The surface covered by this nanobody lies on a pyridoxamine 5'-phosphate oxidase family protein from Leptotrichiaceae. It includes a short polar loop running from a strand into a helix, and a neighbouring helical stretch with several acidic side chains and a phenylalanine. Every structure and change in binding described here came from computation, not experiment.

The target sequence: MDITNNFLEIMEKTTDMAIASSDSSNQPNVRIVRFYYNSDEKILYFLTLKNSQKTVEFEQNNKVAFTTIPIDGLKHIKAKGIIRKSQKSVQDLKNKFIEKIPEVKKNIDEGENFMELYEVSFTKATVTLDVKNTKEFEIL

The starting nanobody: EVQLVESGGGLVQAGESLRLSCAASGSISDAEEIGWYRQPPGKQREGVAAIIPDGRELYAESVKGRFAISKANAKNTVYLQMNSLRPEDTAVYYCKVLNEGVSYWGQGTQVTVSS

Predicted structure:
């Protein structure tokens, strides 16, 4: 079993993740977002609506945790990381999102003036393949 | 499944006002986005105004200060008050509800602003 290949396969195949943040009162909040992982940059990207509660939380506390939604049974990735608003535009990443998740094309094309792009970086991830196979993976 | 019916469009002169309504067949109180998009002649549909879950409002820059979005959850209805209309506001206006990752659209209502 090649854990690097398992990590990359899950990140490419999975379109949705739950990402958790905390507000200024230390209250955790969680939501589902669509994401794209760039393995060369080692950066996870997602699009979200401007000025939403989650974007306020990210700017107040940049520590986040996420889990991808399980695929092929129980396969998923968990990580803790740092979030920031991307210096790249929605337009810069639009084609990558559409290549991975073709059904979002219309939503991005029509709604990008309401959207902004966020980046999550992390140095470790937990890879789960089934109930007995969970391993920690370091991002090199 | 949510069905959306827009009303309130029409022909007006520049500087006048219109109020659009969108009646939803189901609850809109938990929608991830509820709002208005428009498609100007020969152009791609674009976001105009939206309400998101914490009650915050989004507006396109071209309409800030002139348009106001509101909703009445008890009536499952969202409104767009359009003041100081300009010819460039001419478009088909669509109601949208985004709920649990699924987008629902109305049939559209024409707004035409003459100079």
């Amino acid at each position: 079993m090649d854990i690097t290949n398992n990590f990359l396969e899950i990140m490419e195949k999975t379109t949705d993740m739950a990402i958790a943040s905390s507000d200024s009162s230390n209250q955790p909040n969680v939501r589902i977002v669509r994401f794209y992982y760039n393995s060369d940059e080692k950066i996870l990207y997602f699009l979200t609506l401007k000025n939403s509660q989650k974007t306020v939380e990210f700017e107040q506390n940049n520590k986040v945790a996420f889990t991808t939604i399980p695929i092929d049974g129980l396969k998923h990735i968990k990580a803790k990381g740092i979030i920031r608003k991307s210096q790249k535009s929605v337009q810069d990443l639009k084609n990558k999102f559409i290549e991975k998740i073709p059904e979002v094309k219309k939503n991005i094309d029509e709604g990008e003036n309401f959207m902004e792009l966020y980046e999550v970086s992390f140095t470790k991830a937990t890879v789960t393949l089934d109930v007995k196979n969970t391993k920690e993976f370091e991002i090199l | 499944e949510v069905q959306l019916v827009e009303s309130g469009g029409g022909l007006v002169q520049a500087g006048e006002s219109l109020r659009l309504s969108c009646a939803a067949s189901g609850s809109i109180s938990d929608a991830e986005e509820i709002g208005w998009y428009r498609q100007p002649p020969g152009k791609q549909r674009e976001g105009v105004a939206a309400i998101i879950p914490d009650g915050r409002e989004l507006y396109a820059e071209s309409v800030k200060g002139r348009f106001a979005i509101s909703k009445a959850n008890a009536k499952n209805t969202v409104y767009l008050q359009m003041n100081s209309l300009r010819p460039e506001d001419t478009a088909v206006y669509y109601c949208k509800v985004l709920n649990e990752g699924v987008s629902y659209w109305g049939q559209g209502t024409q707004v035409t602003v003459s100079s």

Residues are numbered sequentially along each chain, not by an antibody scheme. Each round made substitutions in the baseline, the best design up to that point, and was compared with it.

The first round combined A50R, R56I and Y59P in the binder's CDR2. The starting nanobody had no reliable placement on the target, so the old residues had no known partners. The variant came out behind in the prediction. It also lacked a dependable pose, leaving no contacts to explain the loss.

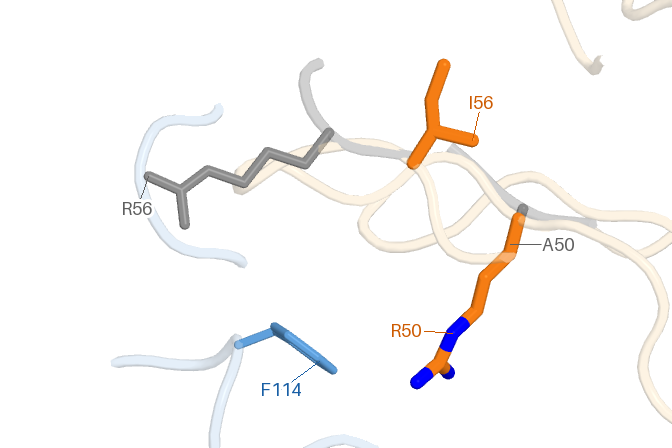
A50R and R56I near the target's Phe114, with the old binder overlaid on the new pose, old side chains in gray, new ones in orange and target residues in blue. Here and below, any dashes link polar atoms that lie close in one sampled model; the text counts only contacts that most of the models share.

Next came R56E and L58N, again at CDR2 positions with no established contacts. This pair fell behind the baseline in the prediction. The placement stayed uncertain, so the cost could not be assigned to either the charge reversal or the loss of leucine.

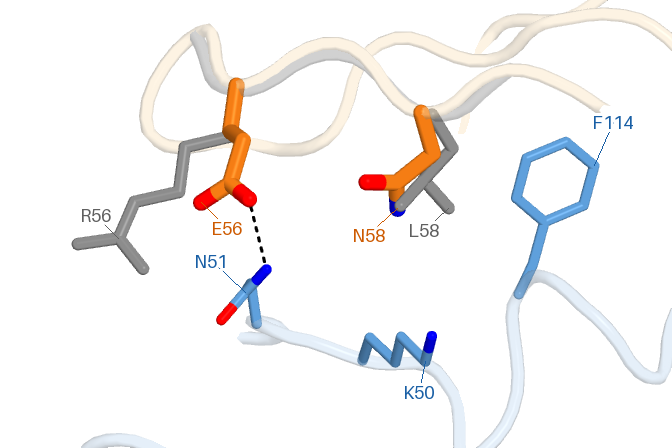
L58N and R56E, old binder overlaid on the new pose, with the target's Lys50, Asn51 and Phe114.

Round three tried I52M and D54Q, two more CDR2 residues without known partners. The prediction put this design far ahead, and it became the baseline. There was now a credible pose, with the binder's Met52 against the target's Leu49, Asn51 and Ser52, and its Gln54 grazing the target's Gln53. Flexible, unbranched methionine may fit this loop better than isoleucine, though removing the aspartate's charge could also have mattered.

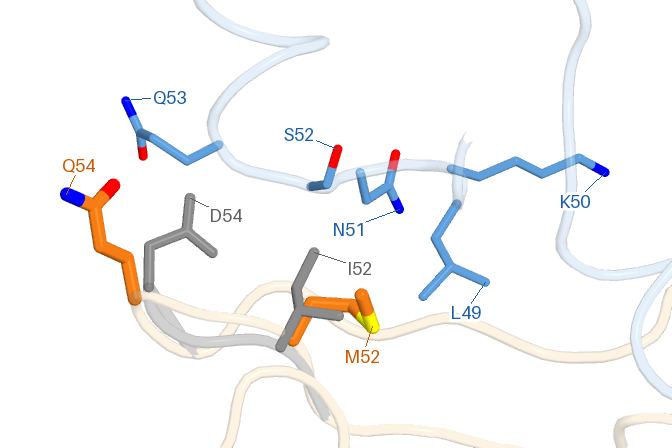
I52M and D54Q, old binder overlaid on the new pose, with the target's Leu49 through Gln53.

M52R and E57I followed. The binder's Met52 had those three packing partners, while Glu57 hydrogen-bonded through its backbone to the target's Asn51. The pair came out far behind in the prediction, and the pose became unreliable. A charge beside the target's hydrophobic Leu49 is a plausible cause, but the isoleucine may have contributed.

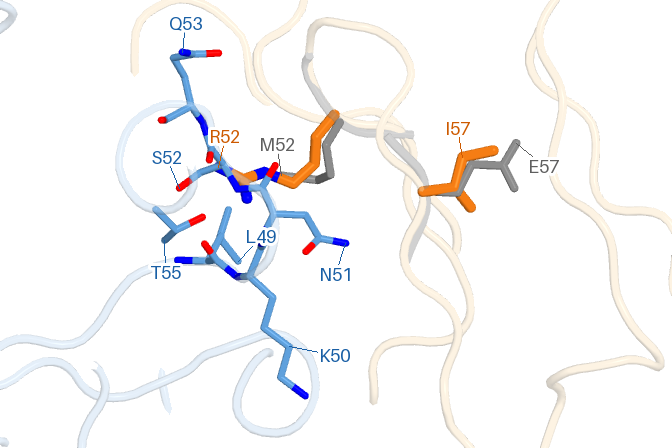
M52R and E57I overlaid on the earlier pose, with the target's Leu49 through Gln53 and Thr55.

Round five made M52Y alone, replacing the side chain that lay against the target's Leu49, Asn51 and Ser52. In the prediction, tyrosine landed far behind. No convincing pose remained, which suggests that a broad, rigid ring could not use the space that methionine filled.

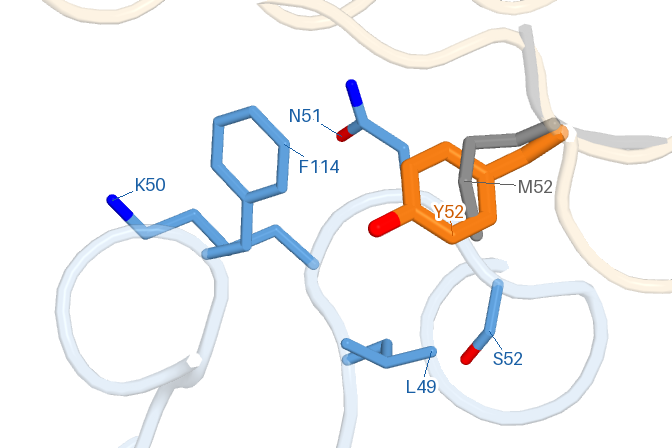
M52Y overlaid on the earlier pose, with the target's Leu49 through Ser52 and Phe114.

R56I was then tested by itself. The binder's Arg56 hydrogen-bonded to the target's Gln53 and the backbone of Asn51, and packed against Asn51 and Val56. The substitution came out behind in the prediction. Isoleucine retained only the packing on Asn51, and the binder's Met52 and Glu57 lost their contacts with that residue, although its Tyr37 and Gly47 picked up the target's Glu110. Arginine's reach and hydrogen-bond donors probably helped secure the loop.

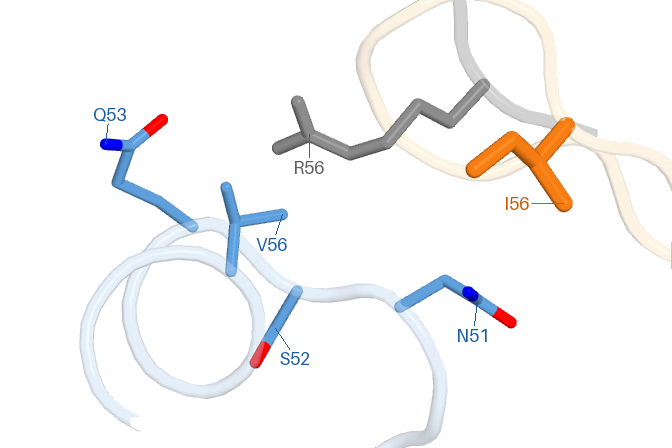
R56I beside the target's Asn51, Ser52, Gln53 and Val56.

Round seven brought together R56G, L58H and L98P. Besides Arg56, this replaced the binder's Leu58, which rested on the target's Lys50, Asn51 and Phe114, and Leu98 in CDR3, which brushed Leu49. The trio trailed far behind in the prediction and had no trustworthy pose. Losing the arginine probably hurt, and proline could have distorted the base of CDR3.

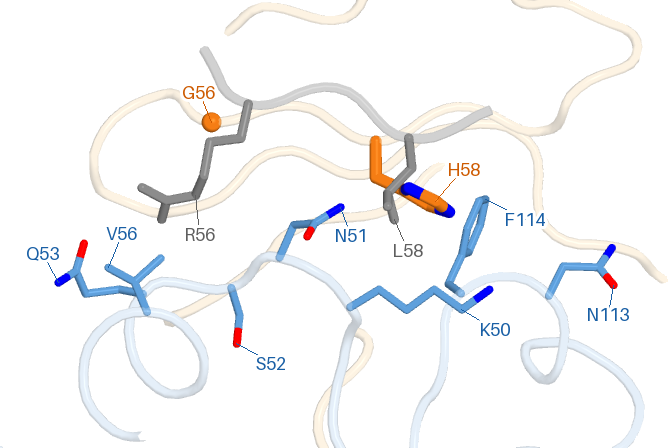
L58H and R56G with the target's Lys50 through Gln53, Val56, Asn113 and Phe114.

E33F and L98F changed two binder residues near the target's Leu49: Glu33 in CDR1 packed against it, and Leu98 touched it lightly. The prediction left this variant far behind. It could not be placed with confidence. Although aromatic rings often pair well with leucine, two may have crowded this spot.

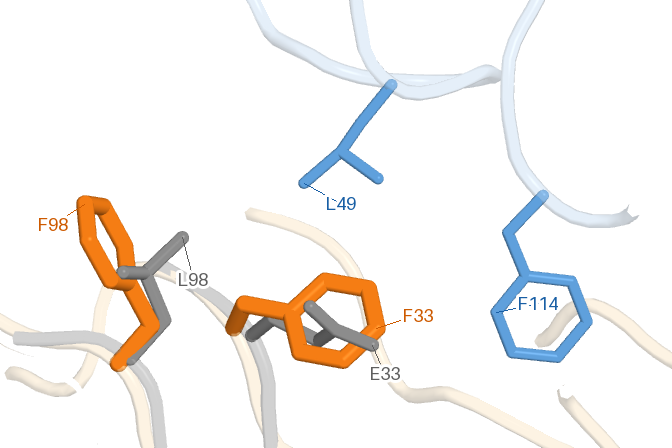
E33F and L98F overlaid on the earlier pose, with the target's Leu49 and Phe114.

Round nine made R56E, L58I and Y59G. The binder's Arg56 and Leu58 both contacted the target's Asn51 and its neighbours, while Tyr59 only skimmed Phe114. This set came out far behind in the prediction, with no settled pose. Glutamate cannot donate hydrogen bonds as arginine does, which offers one possible reason among three simultaneous changes.

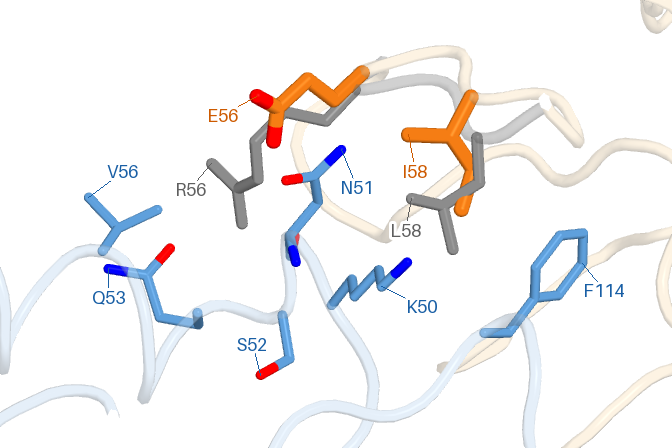
R56E and L58I overlaid on the earlier pose, with the target's Lys50 through Gln53, Val56 and Phe114.

A50P and Y59F altered two CDR2 residues that each made only glancing contact with the target's Phe114. The predicted result was far behind the baseline, and the pose was no longer dependable. Such light contacts hardly explain it. Proline may have disturbed the strand leading into CDR2, but it was not tested alone.

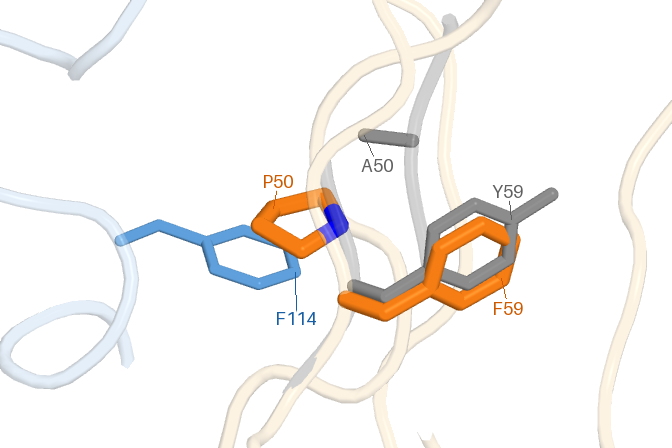
A50P and Y59F overlaid on the earlier pose, with the target's Phe114.

Round eleven used R56S, L58F and Y59R, replacing the same two binder residues on the target's Asn51 and the tyrosine at the edge of Phe114. The design finished far behind in the prediction. Its placement was uncertain, perhaps because serine was too short to stand in for arginine, or phenylalanine too bulky for position 58.

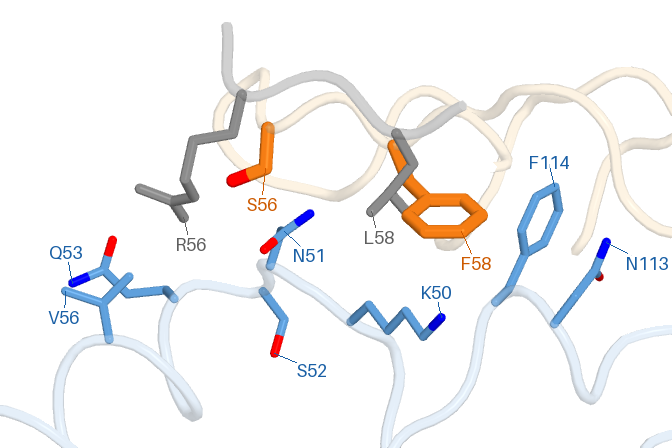
L58F and R56S with the target's Lys50 through Gln53, Val56, Asn113 and Phe114.

Round twelve paired P53A with Y59R. The binder's Pro53 had no consistent target contact, and Tyr59 just reached the target's Phe114. This pair came out ahead in the prediction and was carried forward. Ala53 found no steady partner, and Arg59 still only grazed Phe114. In the binder's framework, Tyr37 gained packing on the target's Glu110 and Gly111, and Trp105 on Glu110, while Arg45 lost its salt bridge to Glu110. The benefit may have come indirectly, from a change in how the nanobody sat.

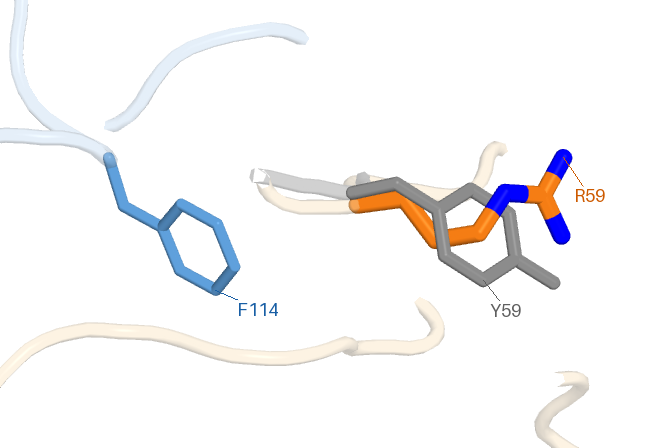
Y59R next to the target's Phe114.

G101D changed a CDR3 glycine that had no lasting contact with the target. The prediction placed it ahead, making it the new baseline. The aspartate had no steady contact either. However, the binder's Ala53 now formed a backbone-to-backbone hydrogen bond with the target's Asn51 and packed on Ser52 and Gln53, while Arg56 lost its bonds to Gln53 and the Asn51 backbone. Aspartate may have restrained CDR3 or complemented positive charge on the target, but no direct contact explains the gain.

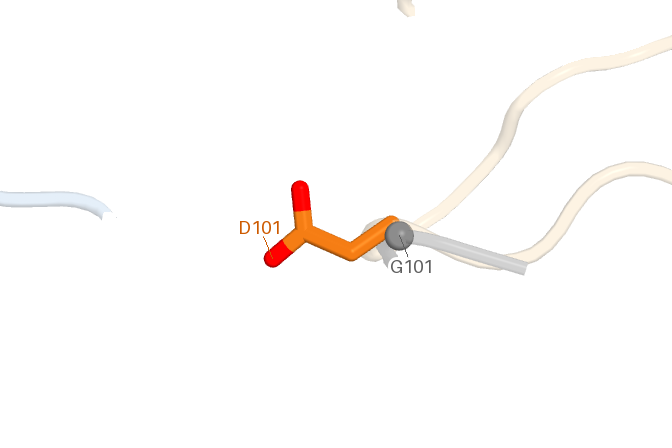
G101D, with no target residue close enough to be drawn.

Round fourteen combined A31I, L58N and L98A. The binder's Ala31 in CDR1 had no regular partner, Leu58 packed on the target's Lys50, Asn51 and Phe114, and Leu98 lightly touched Leu49. Together they came out ahead in the prediction, and all three were kept. Asn58 still packed on Lys50 and Phe114 and added hydrogen bonds to Asn51 and the Lys50 backbone. Ile31 and Ala98 made no steady contacts, but the binder's Glu32 gained packing on the target's Ser52 and a salt bridge to Lys54, and Glu100 reached the target's Arg31. Asparagine plausibly suited the polar loop, though it cannot take sole credit. It had also been part of the losing pair in round two, alongside R56E in a different background.

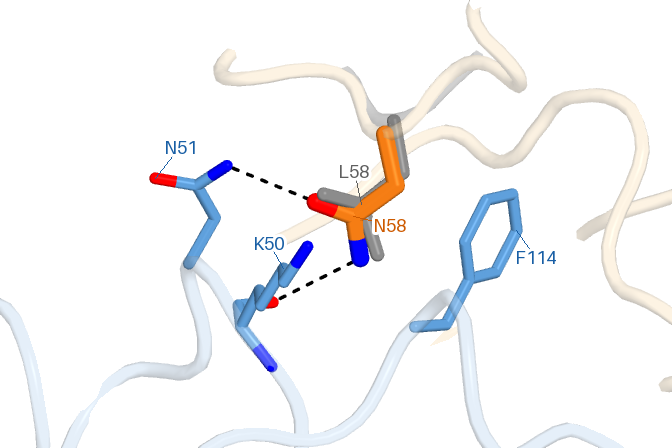
L58N with the target's Lys50, Asn51 and Phe114.

M52R and R59Y came next. By now the binder's Met52 packed on the target's Leu49 and Asn51, and Arg59 remained at the fringe of Phe114. The variant dropped far behind in the prediction. Arg52 kept both partners, reached Phe114 and hydrogen-bonded to the Lys50 backbone, while Tyr59 only grazed Phe114. The binder's Arg45 regained its salt bridge to the target's Glu110, but Tyr37 lost its packing there, and Glu32 lost Ser52 and Lys54. Extra local contacts may have come at the expense of the wider fit, though either substitution could be responsible.

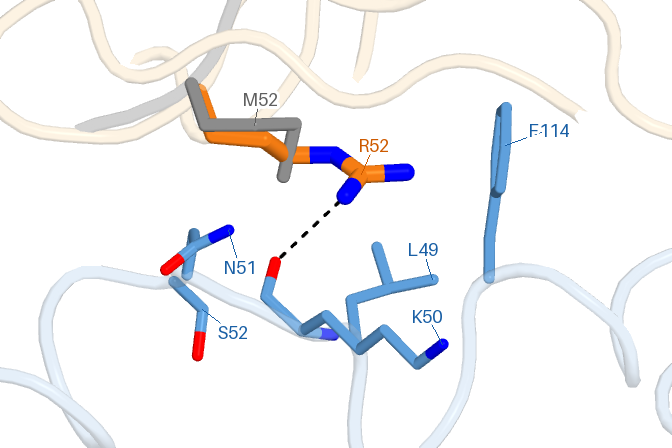
M52R with the target's Leu49 through Ser52 and Phe114.

Round sixteen made M52L and E57L, replacing the methionine on the target's Leu49 and Asn51 and the glutamate whose backbone bonded to Asn51. The pair came out about level in the prediction, so the baseline stayed. Leu52 packed only on Leu49, and Leu57 preserved the backbone bond, which needs no particular side chain. The binder's Arg56 recovered its earlier hydrogen bonds and Glu32 gained packing on Leu49, while Ala53 lost its loop contacts. These shifts may have roughly cancelled.

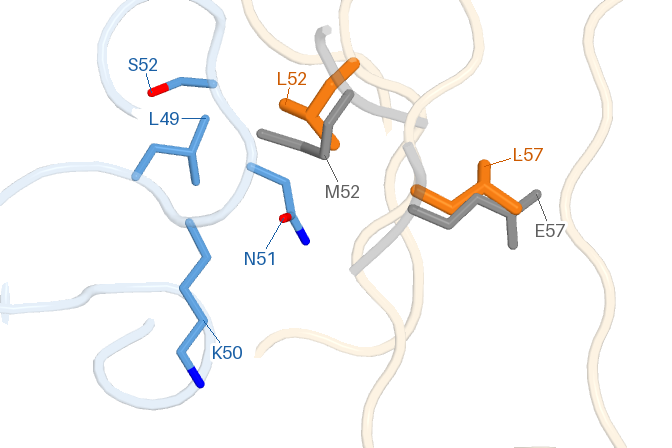
M52L and E57L with the target's Leu49 through Ser52.

The best design overall was the one from round fourteen, carrying A31I, I52M, P53A, D54Q, L58N, Y59R, L98A and G101D. It came out far ahead of the start in the prediction, with a confidently modelled interface.

Its sequence: EVQLVESGGGLVQAGESLRLSCAASGSISDIEEIGWYRQPPGKQREGVAAIMAQGRENRAESVKGRFAISKANAKNTVYLQMNSLRPEDTAVYYCKVANEDVSYWGQGTQVTVSS

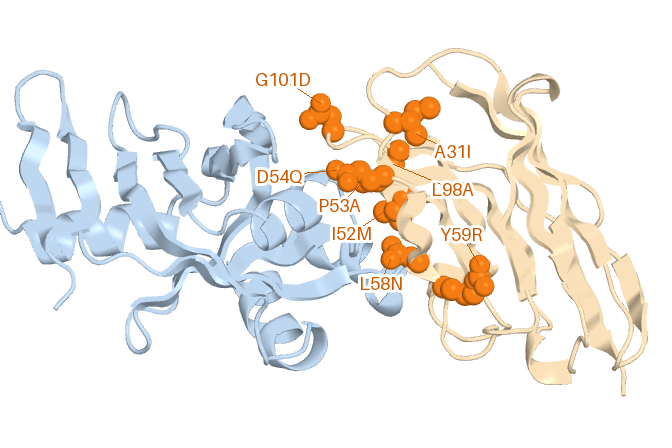
The final complex, with the target in pale blue, the binder in pale orange and side chains that differ from the start as orange spheres.

For this target, the predictions favored a CDR2 fitted closely to the stretch from Leu49 to Gln53, with Asn51 as the main hydrogen-bond partner. Binder position 52 did best with a moderately sized, nonpolar side chain against Leu49: methionine, with leucine tolerated in one pairing. Position 56 favored arginine, which in the final model bonded to the target's Asn51, packed on Val56 and formed a salt bridge with Glu59. The binder's Gln54 and Asn58 supplied polar amides, while positions 53 and 57 bonded through their backbones.

Around that core, the favored design set the binder's acidic Glu32 and Glu100 against the target's Lys54, with Glu100 also pairing with Arg31. The framework's Tyr37, Gln44, Arg45, Gly47 and Trp105 covered the target's Asp109 to Phe114 region, though these were never varied. The predictions argued against tyrosine at 52 and against replacing Arg56. With less certainty, since they came in combinations, they also disfavored arginine at 52, paired phenylalanines at 33 and 98, and new prolines at 50, 59 or 98.